The target is the putative HTH-type transcriptional regulator YgaV, from Bacillota: MEQKSRQIAKLLRVLANEYRLLILCELIKEPKTVGALGEKINSISQPALSQHLSLLKAHGILDSSKSGQSVTYFLADSRVREIIALLKEHYCEQDE

The starting binder is a nanobody (VHH) of 124 residues: QVQLVESGGGLVQTGDSLRLSCAASGRTSSIYWMGWFRQAPGKERELVAAISLFSGSEYYADFAKGRFTISRDNAKNMLYLRMSSLKPEDTAVYYCAAIAYDPSRNYYRSGFYWGQGTQVTVSS

Modelled complex:
Amino acid sequence: MEQKSRQIAKLLRVLANEYRLLILCELIKEPKTVGALGEKINSISQPALSQHLSLLKAHGILDSSKSGQSVTYFLADSRVREIIALLKEHYCEQDE
Amino acid sequence: QVQLVESGGGLVQTGDSLRLSCAASGRTSSIYWMGWFRQAPGKERELVAAISLFSGSEYYADFAKGRFTISRDNAKNMLYLRMSSLKPEDTAVYYCAAIAYDPSRNYYRSGFYWGQGTQVTVSS
């Protein structure tokens, strides 16, 4: 239990960022290319967006799939998907 | 493992209709999302339409609304895209895609799977 609580705390620290939450809110709807994400989340630079995506991927929250030169990101952890869905349901009035 | 094979592409004229098919095989019971993407030369791949296999909810890109219809046949593990009122701008390679649980190491992990693509060419 104590080791599990540390893992959960680490996960929550990764989620605790406005832009990473925005990325997850977009990807819960459907997978998106980096370009498509940039169009939706245009309040930060492309390098900053890429850094957030890399961090989320490094923690196994997201993964990417390459086909040709196209790179598409998607939610790869169903537990995180459920957390984000719950947060949207109870804290967000905007529907997607 | 999930394998996707598209079919139904071809050369058609402006205004024509065309139906694309995608056959899924392998661990198809773990699929929870399927969709169609397209990619024209020199352009980024874009989502056309998608369906959630949990809820049956459908998504359509703005350019597809009113012209394209996504559907599936669970018994046959088939995904379809019916395209009507086709325009030269719809010319692209169309890809079937799926998201499925991937139990390689963890029950909660998902994987993303692409088909090989099928060419649709709409002449003036």

The site centers on the target strands that carry Ser65, Thr72 and Phe74, together with Pro31 from a neighboring loop. Thr33, Gly35 and Ser67 form one flank, which the nanobody meets with framework residues Glu44, Arg45 and Trp114. The stretch from Ala76 to Arg81 forms another, and CDR3 runs along part of it. Residues are numbered sequentially along each chain, not by an antibody scheme.

All structures and binding effects here are computed, and none has been tested by experiment. Each trial makes a swap in the parent sequence, meaning the best design up to that point, and is judged against it.

## Trial 1: Phe54→Leu

Binder Phe54 sits in CDR2 and has no consistent contact with the target. Swapping it for leucine is expected to help, and Leu54 enters the parent sequence. Leucine makes no lasting contact either, so the contacts do not explain the gain.

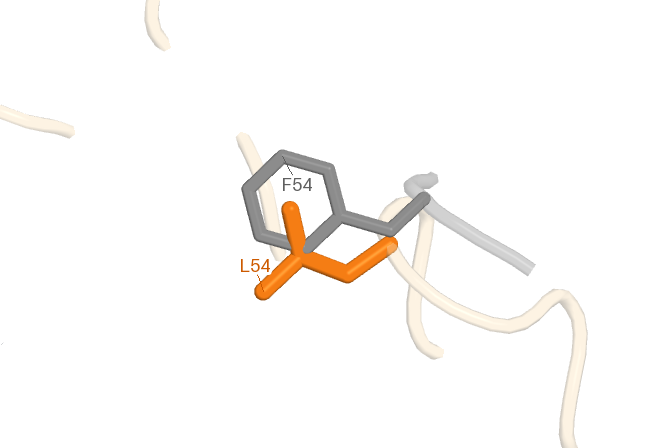
Phe54→Leu, with the old side chain gray and the new one orange; target residues, blue in close-ups, are too distant to appear here. Here and below, any dashes link polar atoms that lie close in one sampled model; the text goes by what most predictions agree on, which may be fewer bonds.

## Trial 2: Tyr108→Asn

In CDR3, Tyr108 lies against target Asp77 and Arg79, while its backbone hydrogen-bonds to Ser78. The asparagine variant is predicted to bind more weakly, so tyrosine stays. Asn108 keeps the main-chain pairing with Ser78 and still meets Arg79, but loses Asp77 and some of the hydrogen bonding to Ser78. The large ring probably covers this stretch in a way a short amide cannot.

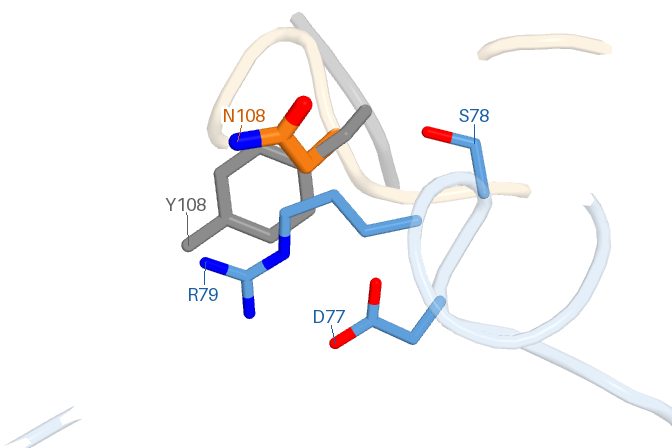
Tyr108→Asn beside target Asp77, Ser78 and Arg79.

## Trial 3: Phe112→Gln

Phe112 of CDR3 occupies the middle of the site, nestled among target Pro31, Ser65, Thr72 and Phe74. Glutamine here is predicted to be strongly deleterious and is not kept. The variant cannot be placed reliably on the target. A likely reason is that a polar amide is costly to bury against proline and phenylalanine rings, which offer it no good hydrogen-bond partner.

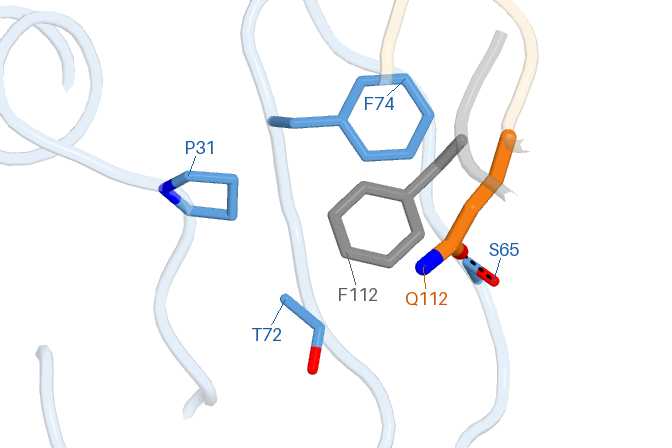
Phe112→Gln with target Pro31, Ser65, Thr72 and Phe74.

## Trial 4: Trp33→Asn

Trp33, in CDR1, rests on target Glu30 and Pro31. Replacing it with asparagine is expected to hurt badly, and the parent sequence is unchanged. No convincing bound arrangement emerges. Proline rings stack well on aromatic faces, and a small polar side chain presumably cannot supply that surface.

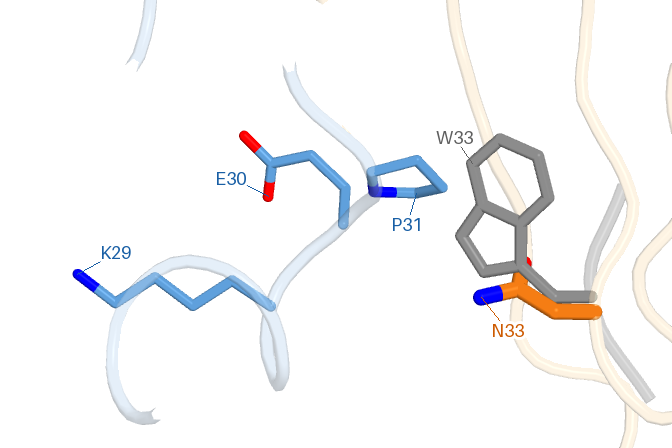
Trp33→Asn near target Lys29, Glu30 and Pro31.

## Trial 5: Phe112→Pro

This swap puts proline in place of the binder ring that contacts target Pro31, Ser65, Thr72 and Phe74. It is computed to be highly unfavorable and is dropped. The binding mode becomes uncertain. Proline is nonpolar, but it is probably too short to fill the space, and its constrained backbone may distort CDR3.

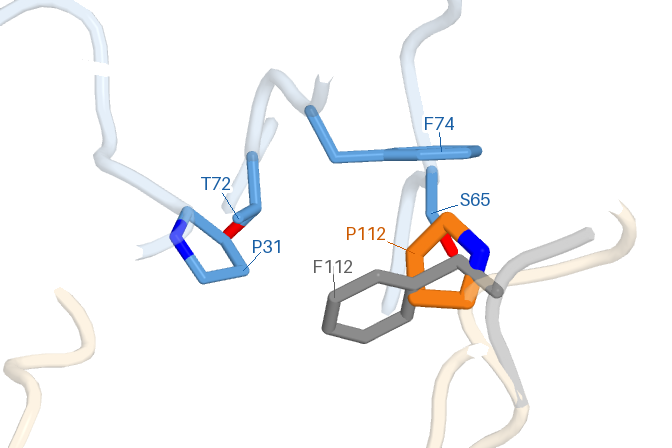
Phe112→Pro laid onto the parent's pose, with target Pro31, Ser65, Thr72 and Phe74.

## Trial 6: Phe112→Met

Methionine now replaces the same phenylalanine, on the patch around target Pro31 and Phe74. The swap is predicted to boost binding, and Met112 joins Leu54 in the parent sequence. It touches Pro31, Ser65, Thr72 and Phe74, just as the ring does. With the partners unchanged, the gain may come from fit, since a long, flexible, hydrophobic chain can follow a surface more closely than a rigid ring.

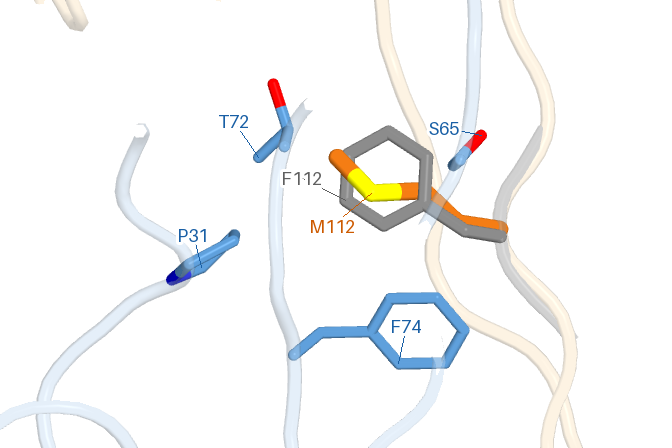
Phe112→Met among target Pro31, Ser65, Thr72 and Phe74.

## Trial 7: Ser110→Val

Ser110 in CDR3 pairs its backbone with that of target Ala76. A valine is predicted to be neutral, so serine remains. Val110 preserves the hydrogen bond and adds contact with Phe74 and Ala76, but binder Tyr59 loses target Glu30, and binder Ile99 loses Phe74. The gains and losses may simply cancel.

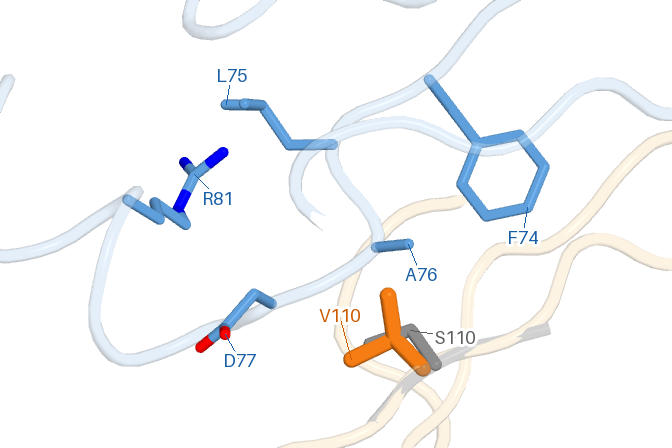
Ser110→Val with target Phe74, Leu75, Ala76, Asp77 and Arg81.

## Trial 8: Ile99→Val

Ile99 of CDR3 leans on target Pro31 and Phe74. Shortening it to valine is expected neither to help nor to hurt, and the swap is not carried forward. Val99 only grazes those residues, while binder Trp33 picks up contact with target Glu30. Slightly looser packing here seems affordable.

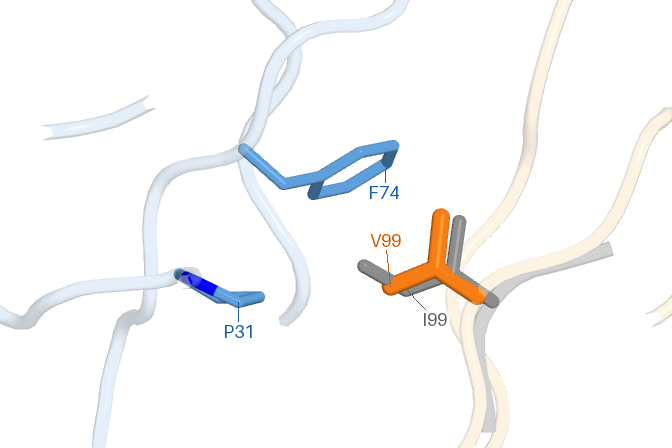
Ile99→Val facing target Pro31 and Phe74.

## Trial 9: Tyr59→Asp

In CDR2, Tyr59 lies alongside target Glu30. The change to aspartate is computed to make little difference, and the parent sequence keeps tyrosine. Asp59 brings a negative charge close to that of Glu30, which would ordinarily be repulsive. Perhaps water screens the pair, but the contacts alone do not account for the tolerance.

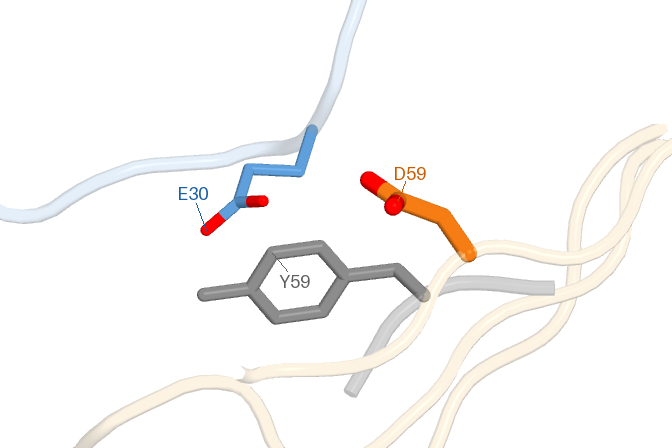
Tyr59→Asp next to target Glu30.

## Trial 10: Ile99→Trp

Here the binder's isoleucine against target Pro31 and Phe74 becomes tryptophan. The variant is predicted to bind far more weakly and is set aside. It finds no well-defined position on the target. Given that valine is tolerated, the likely problem is bulk, with the indole crowding the space that binder Trp33 and Met112 also use.

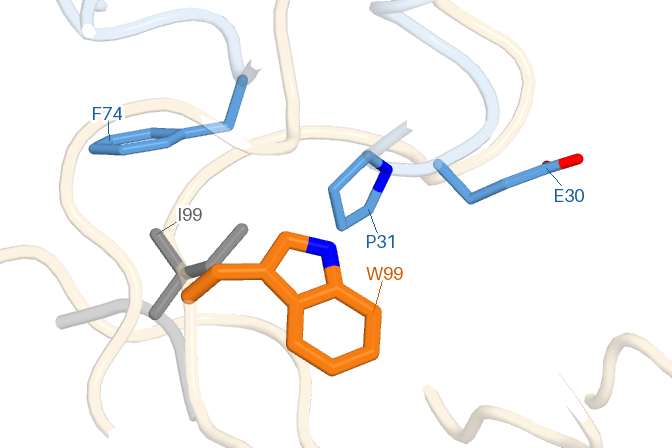
Ile99→Trp superimposed on the parent's pose, with target Glu30, Pro31 and Phe74.

## Trial 11: Tyr107→Gln

Tyr107 in CDR3 just brushes target Arg79. Glutamine is predicted to be neutral and is not adopted. Gln107 has no persistent partner on the target. Elsewhere, binder Arg109 gains a salt bridge to target Asp63, and binder Tyr108 loses touch with Asp77. The side chain at 107 appears to contribute little directly.

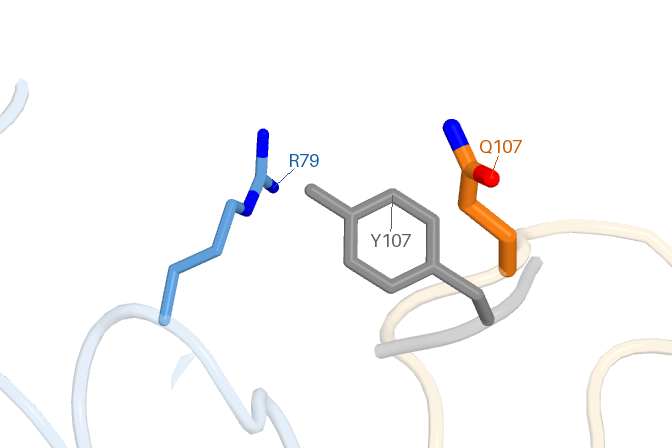
Tyr107→Gln near target Arg79.

## Trial 12: Trp33→Asn

This CDR1 swap now meets a parent sequence containing Met112, in which Trp33 rests on target Pro31. It is predicted to diminish binding sharply, so tryptophan stays. Asn33 holds no steady contact, binder Ile99 comes away from Pro31, and binder Tyr32 loses its packing against target Arg81. A new hydrogen bond from binder Tyr59 to Glu30 apparently cannot compensate. The indole may both cover Pro31 and help seat its neighbors.

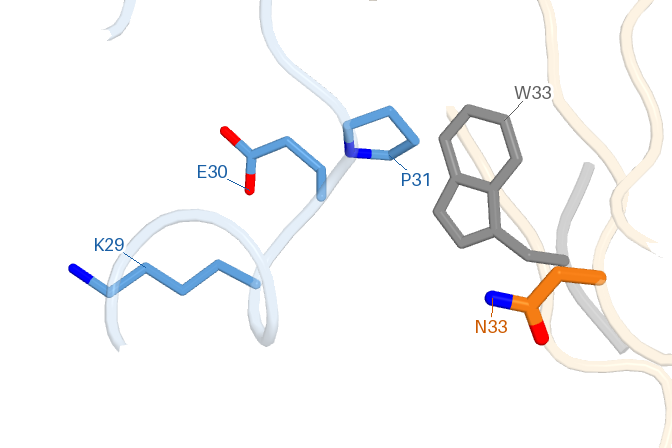
Trp33→Asn with target Lys29, Glu30 and Pro31.

## Trial 13: Tyr32→Asp

In the current parent sequence, Tyr32 of CDR1 lies against target Arg81 and hydrogen-bonds to it. Aspartate is computed to be unfavorable and is discarded. Despite its complementary charge, Asp32 forms no stable contact, and binder Arg109 loses its hydrogen bond to the backbone of target Gly60. Aspartate is probably too short to reach the arginine.

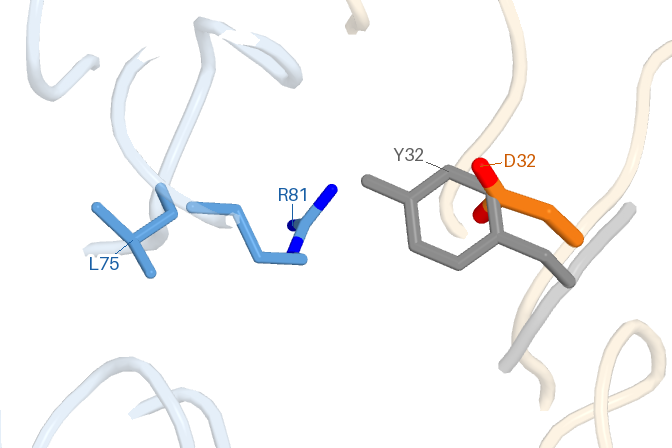
Tyr32→Asp beside target Leu75 and Arg81.

## Trial 14: Met112→Tyr

Binder Met112 fills the space bounded by target Pro31, Ser65, Thr72 and Phe74. Tyrosine is expected to hurt severely, and methionine is retained. The modeled complex is too uncertain to read contacts from. Since phenylalanine is accommodated, suspicion falls on the hydroxyl, which adds both length and polarity in what seems a snug space.

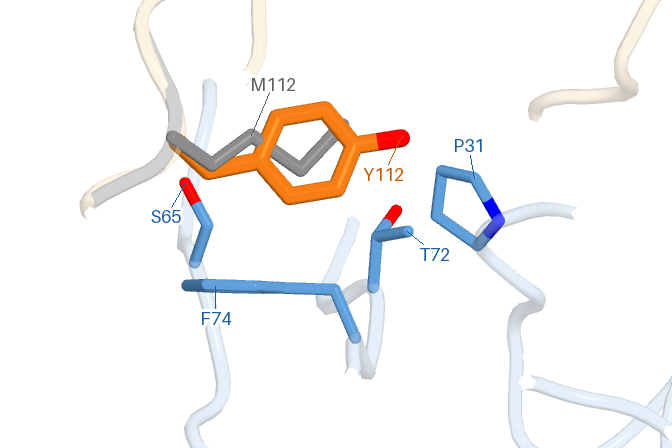
Met112→Tyr laid onto the parent's pose, with target Pro31, Ser65, Thr72 and Phe74.

## Trial 15: Tyr107→Phe

This swap removes the hydroxyl from the CDR3 tyrosine that skims target Arg79. Predicted binding is about the same, and the parent sequence stands. Like glutamine, Phe107 does not engage the target consistently, which supports a peripheral role for the position.

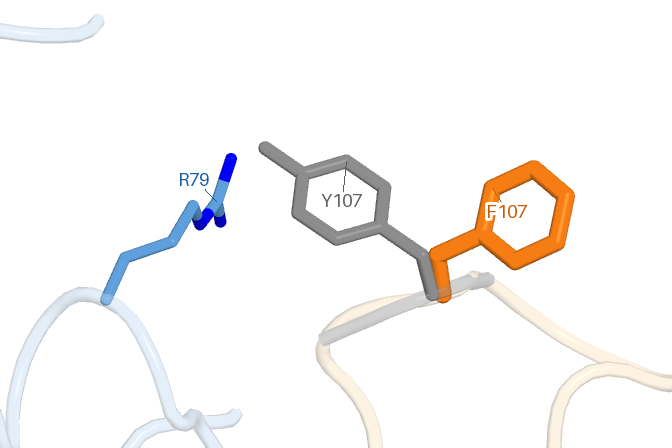
Tyr107→Phe near target Arg79.

## Trial 16: Met112→Asn

Asparagine takes the place of the binder methionine that meets target Pro31, Ser65, Thr72 and Phe74. The swap is predicted to be strongly deleterious and goes no further. No dependable binding mode is found. Asparagine is both short and polar, and because the longer glutamine also fares badly, polarity is probably much of the trouble.

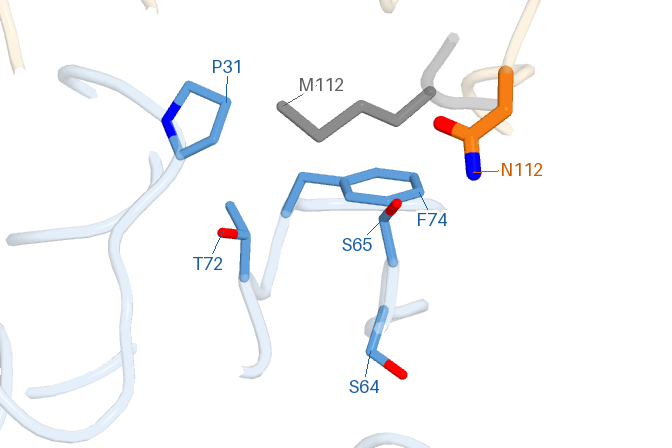
Met112→Asn with target Pro31, Ser64, Ser65, Thr72 and Phe74.

## Trial 17: Tyr32→Phe

Binder Tyr32 offers target Arg81 both a ring and a hydrogen bond. Phenylalanine is predicted to be neutral, leaving tyrosine in place. Phe32 still lies against the arginine, without the hydrogen bond, and binder Arg109 gains a salt bridge to target Asp63. Set beside the aspartate result, this suggests that the ring matters more than the hydroxyl, although the new salt bridge could mask a loss.

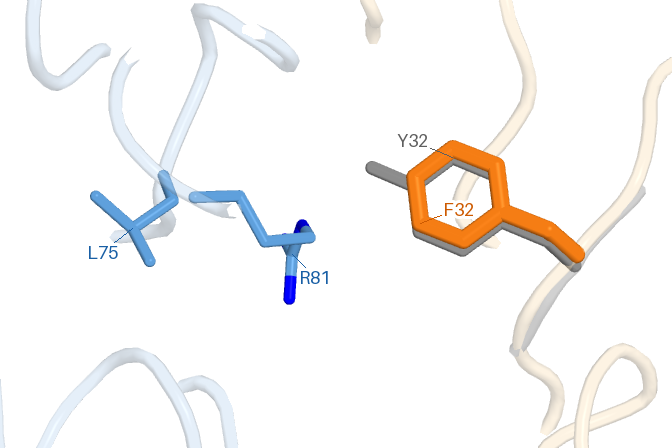
Tyr32→Phe beside target Leu75 and Arg81.

## Trial 18: Gly111→Thr

Gly111 in CDR3 makes only glancing contact with target Phe74. Threonine is expected to leave binding essentially unchanged and is not taken up. Its contact with Phe74 is just as marginal, so the added side chain seems to find room without finding a useful partner.

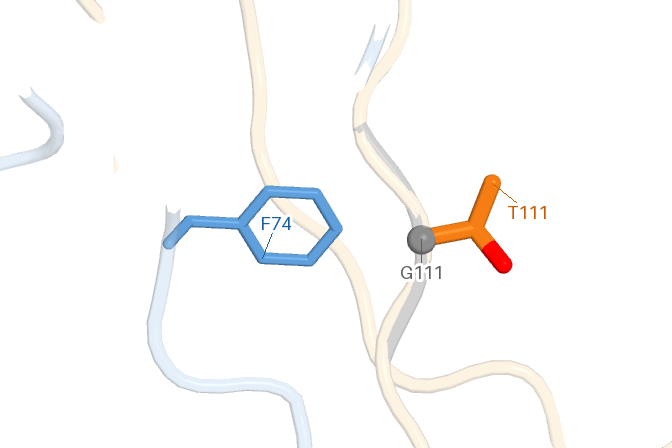
Gly111→Thr near target Phe74.

## The resulting design

The best design carries Phe54→Leu + Phe112→Met: QVQLVESGGGLVQTGDSLRLSCAASGRTSSIYWMGWFRQAPGKERELVAAISLLSGSEYYADFAKGRFTISRDNAKNMLYLRMSSLKPEDTAVYYCAAIAYDPSRNYYRSGMYWGQGTQVTVSS

It is predicted to bind much more tightly than the starting nanobody, and its interface is modeled with confidence.

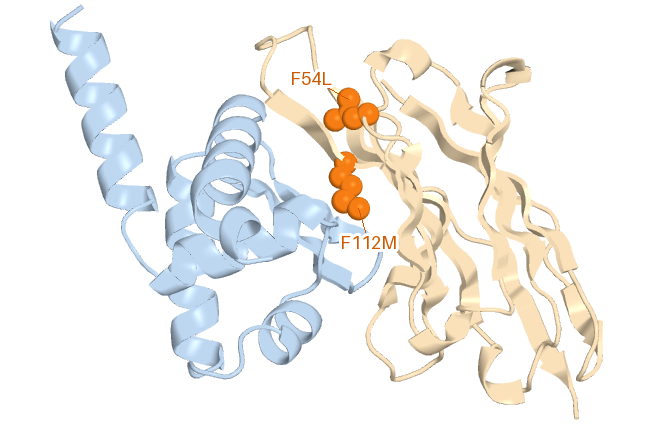
The whole final complex, with the target pale blue, the binder pale orange and the changed side chains, Leu54 and Met112, as orange spheres.

## What this target wants

Above all, the predictions favor well-fitted nonpolar packing around target Pro31 and Phe74. Binder position 112 does best with methionine, followed by phenylalanine. Position 33 favors the broad face of tryptophan, and position 99 a modest aliphatic side chain, either isoleucine or valine. Toward target Asp77, Arg79 and Arg81, the models prefer aromatic rings: tyrosine at binder position 108, and tyrosine or phenylalanine at 32.

Hydrogen bonds surround this core. The backbones of binder residues 108 and 110 pair with target Ser78 and Ala76. Binder Glu44, Arg45, Arg109 and Trp114 add others, though no swap tests their importance. Positions 59, 107, 110 and 111 tolerate the replacements tried, and leucine is favored at 54 for no reason visible in the contacts.

The predictions argue against amides, proline or tyrosine at 112, a bulky ring at 99, and short polar replacements for the aromatics at 32, 33 and 108, even where the new charge looks complementary to the target.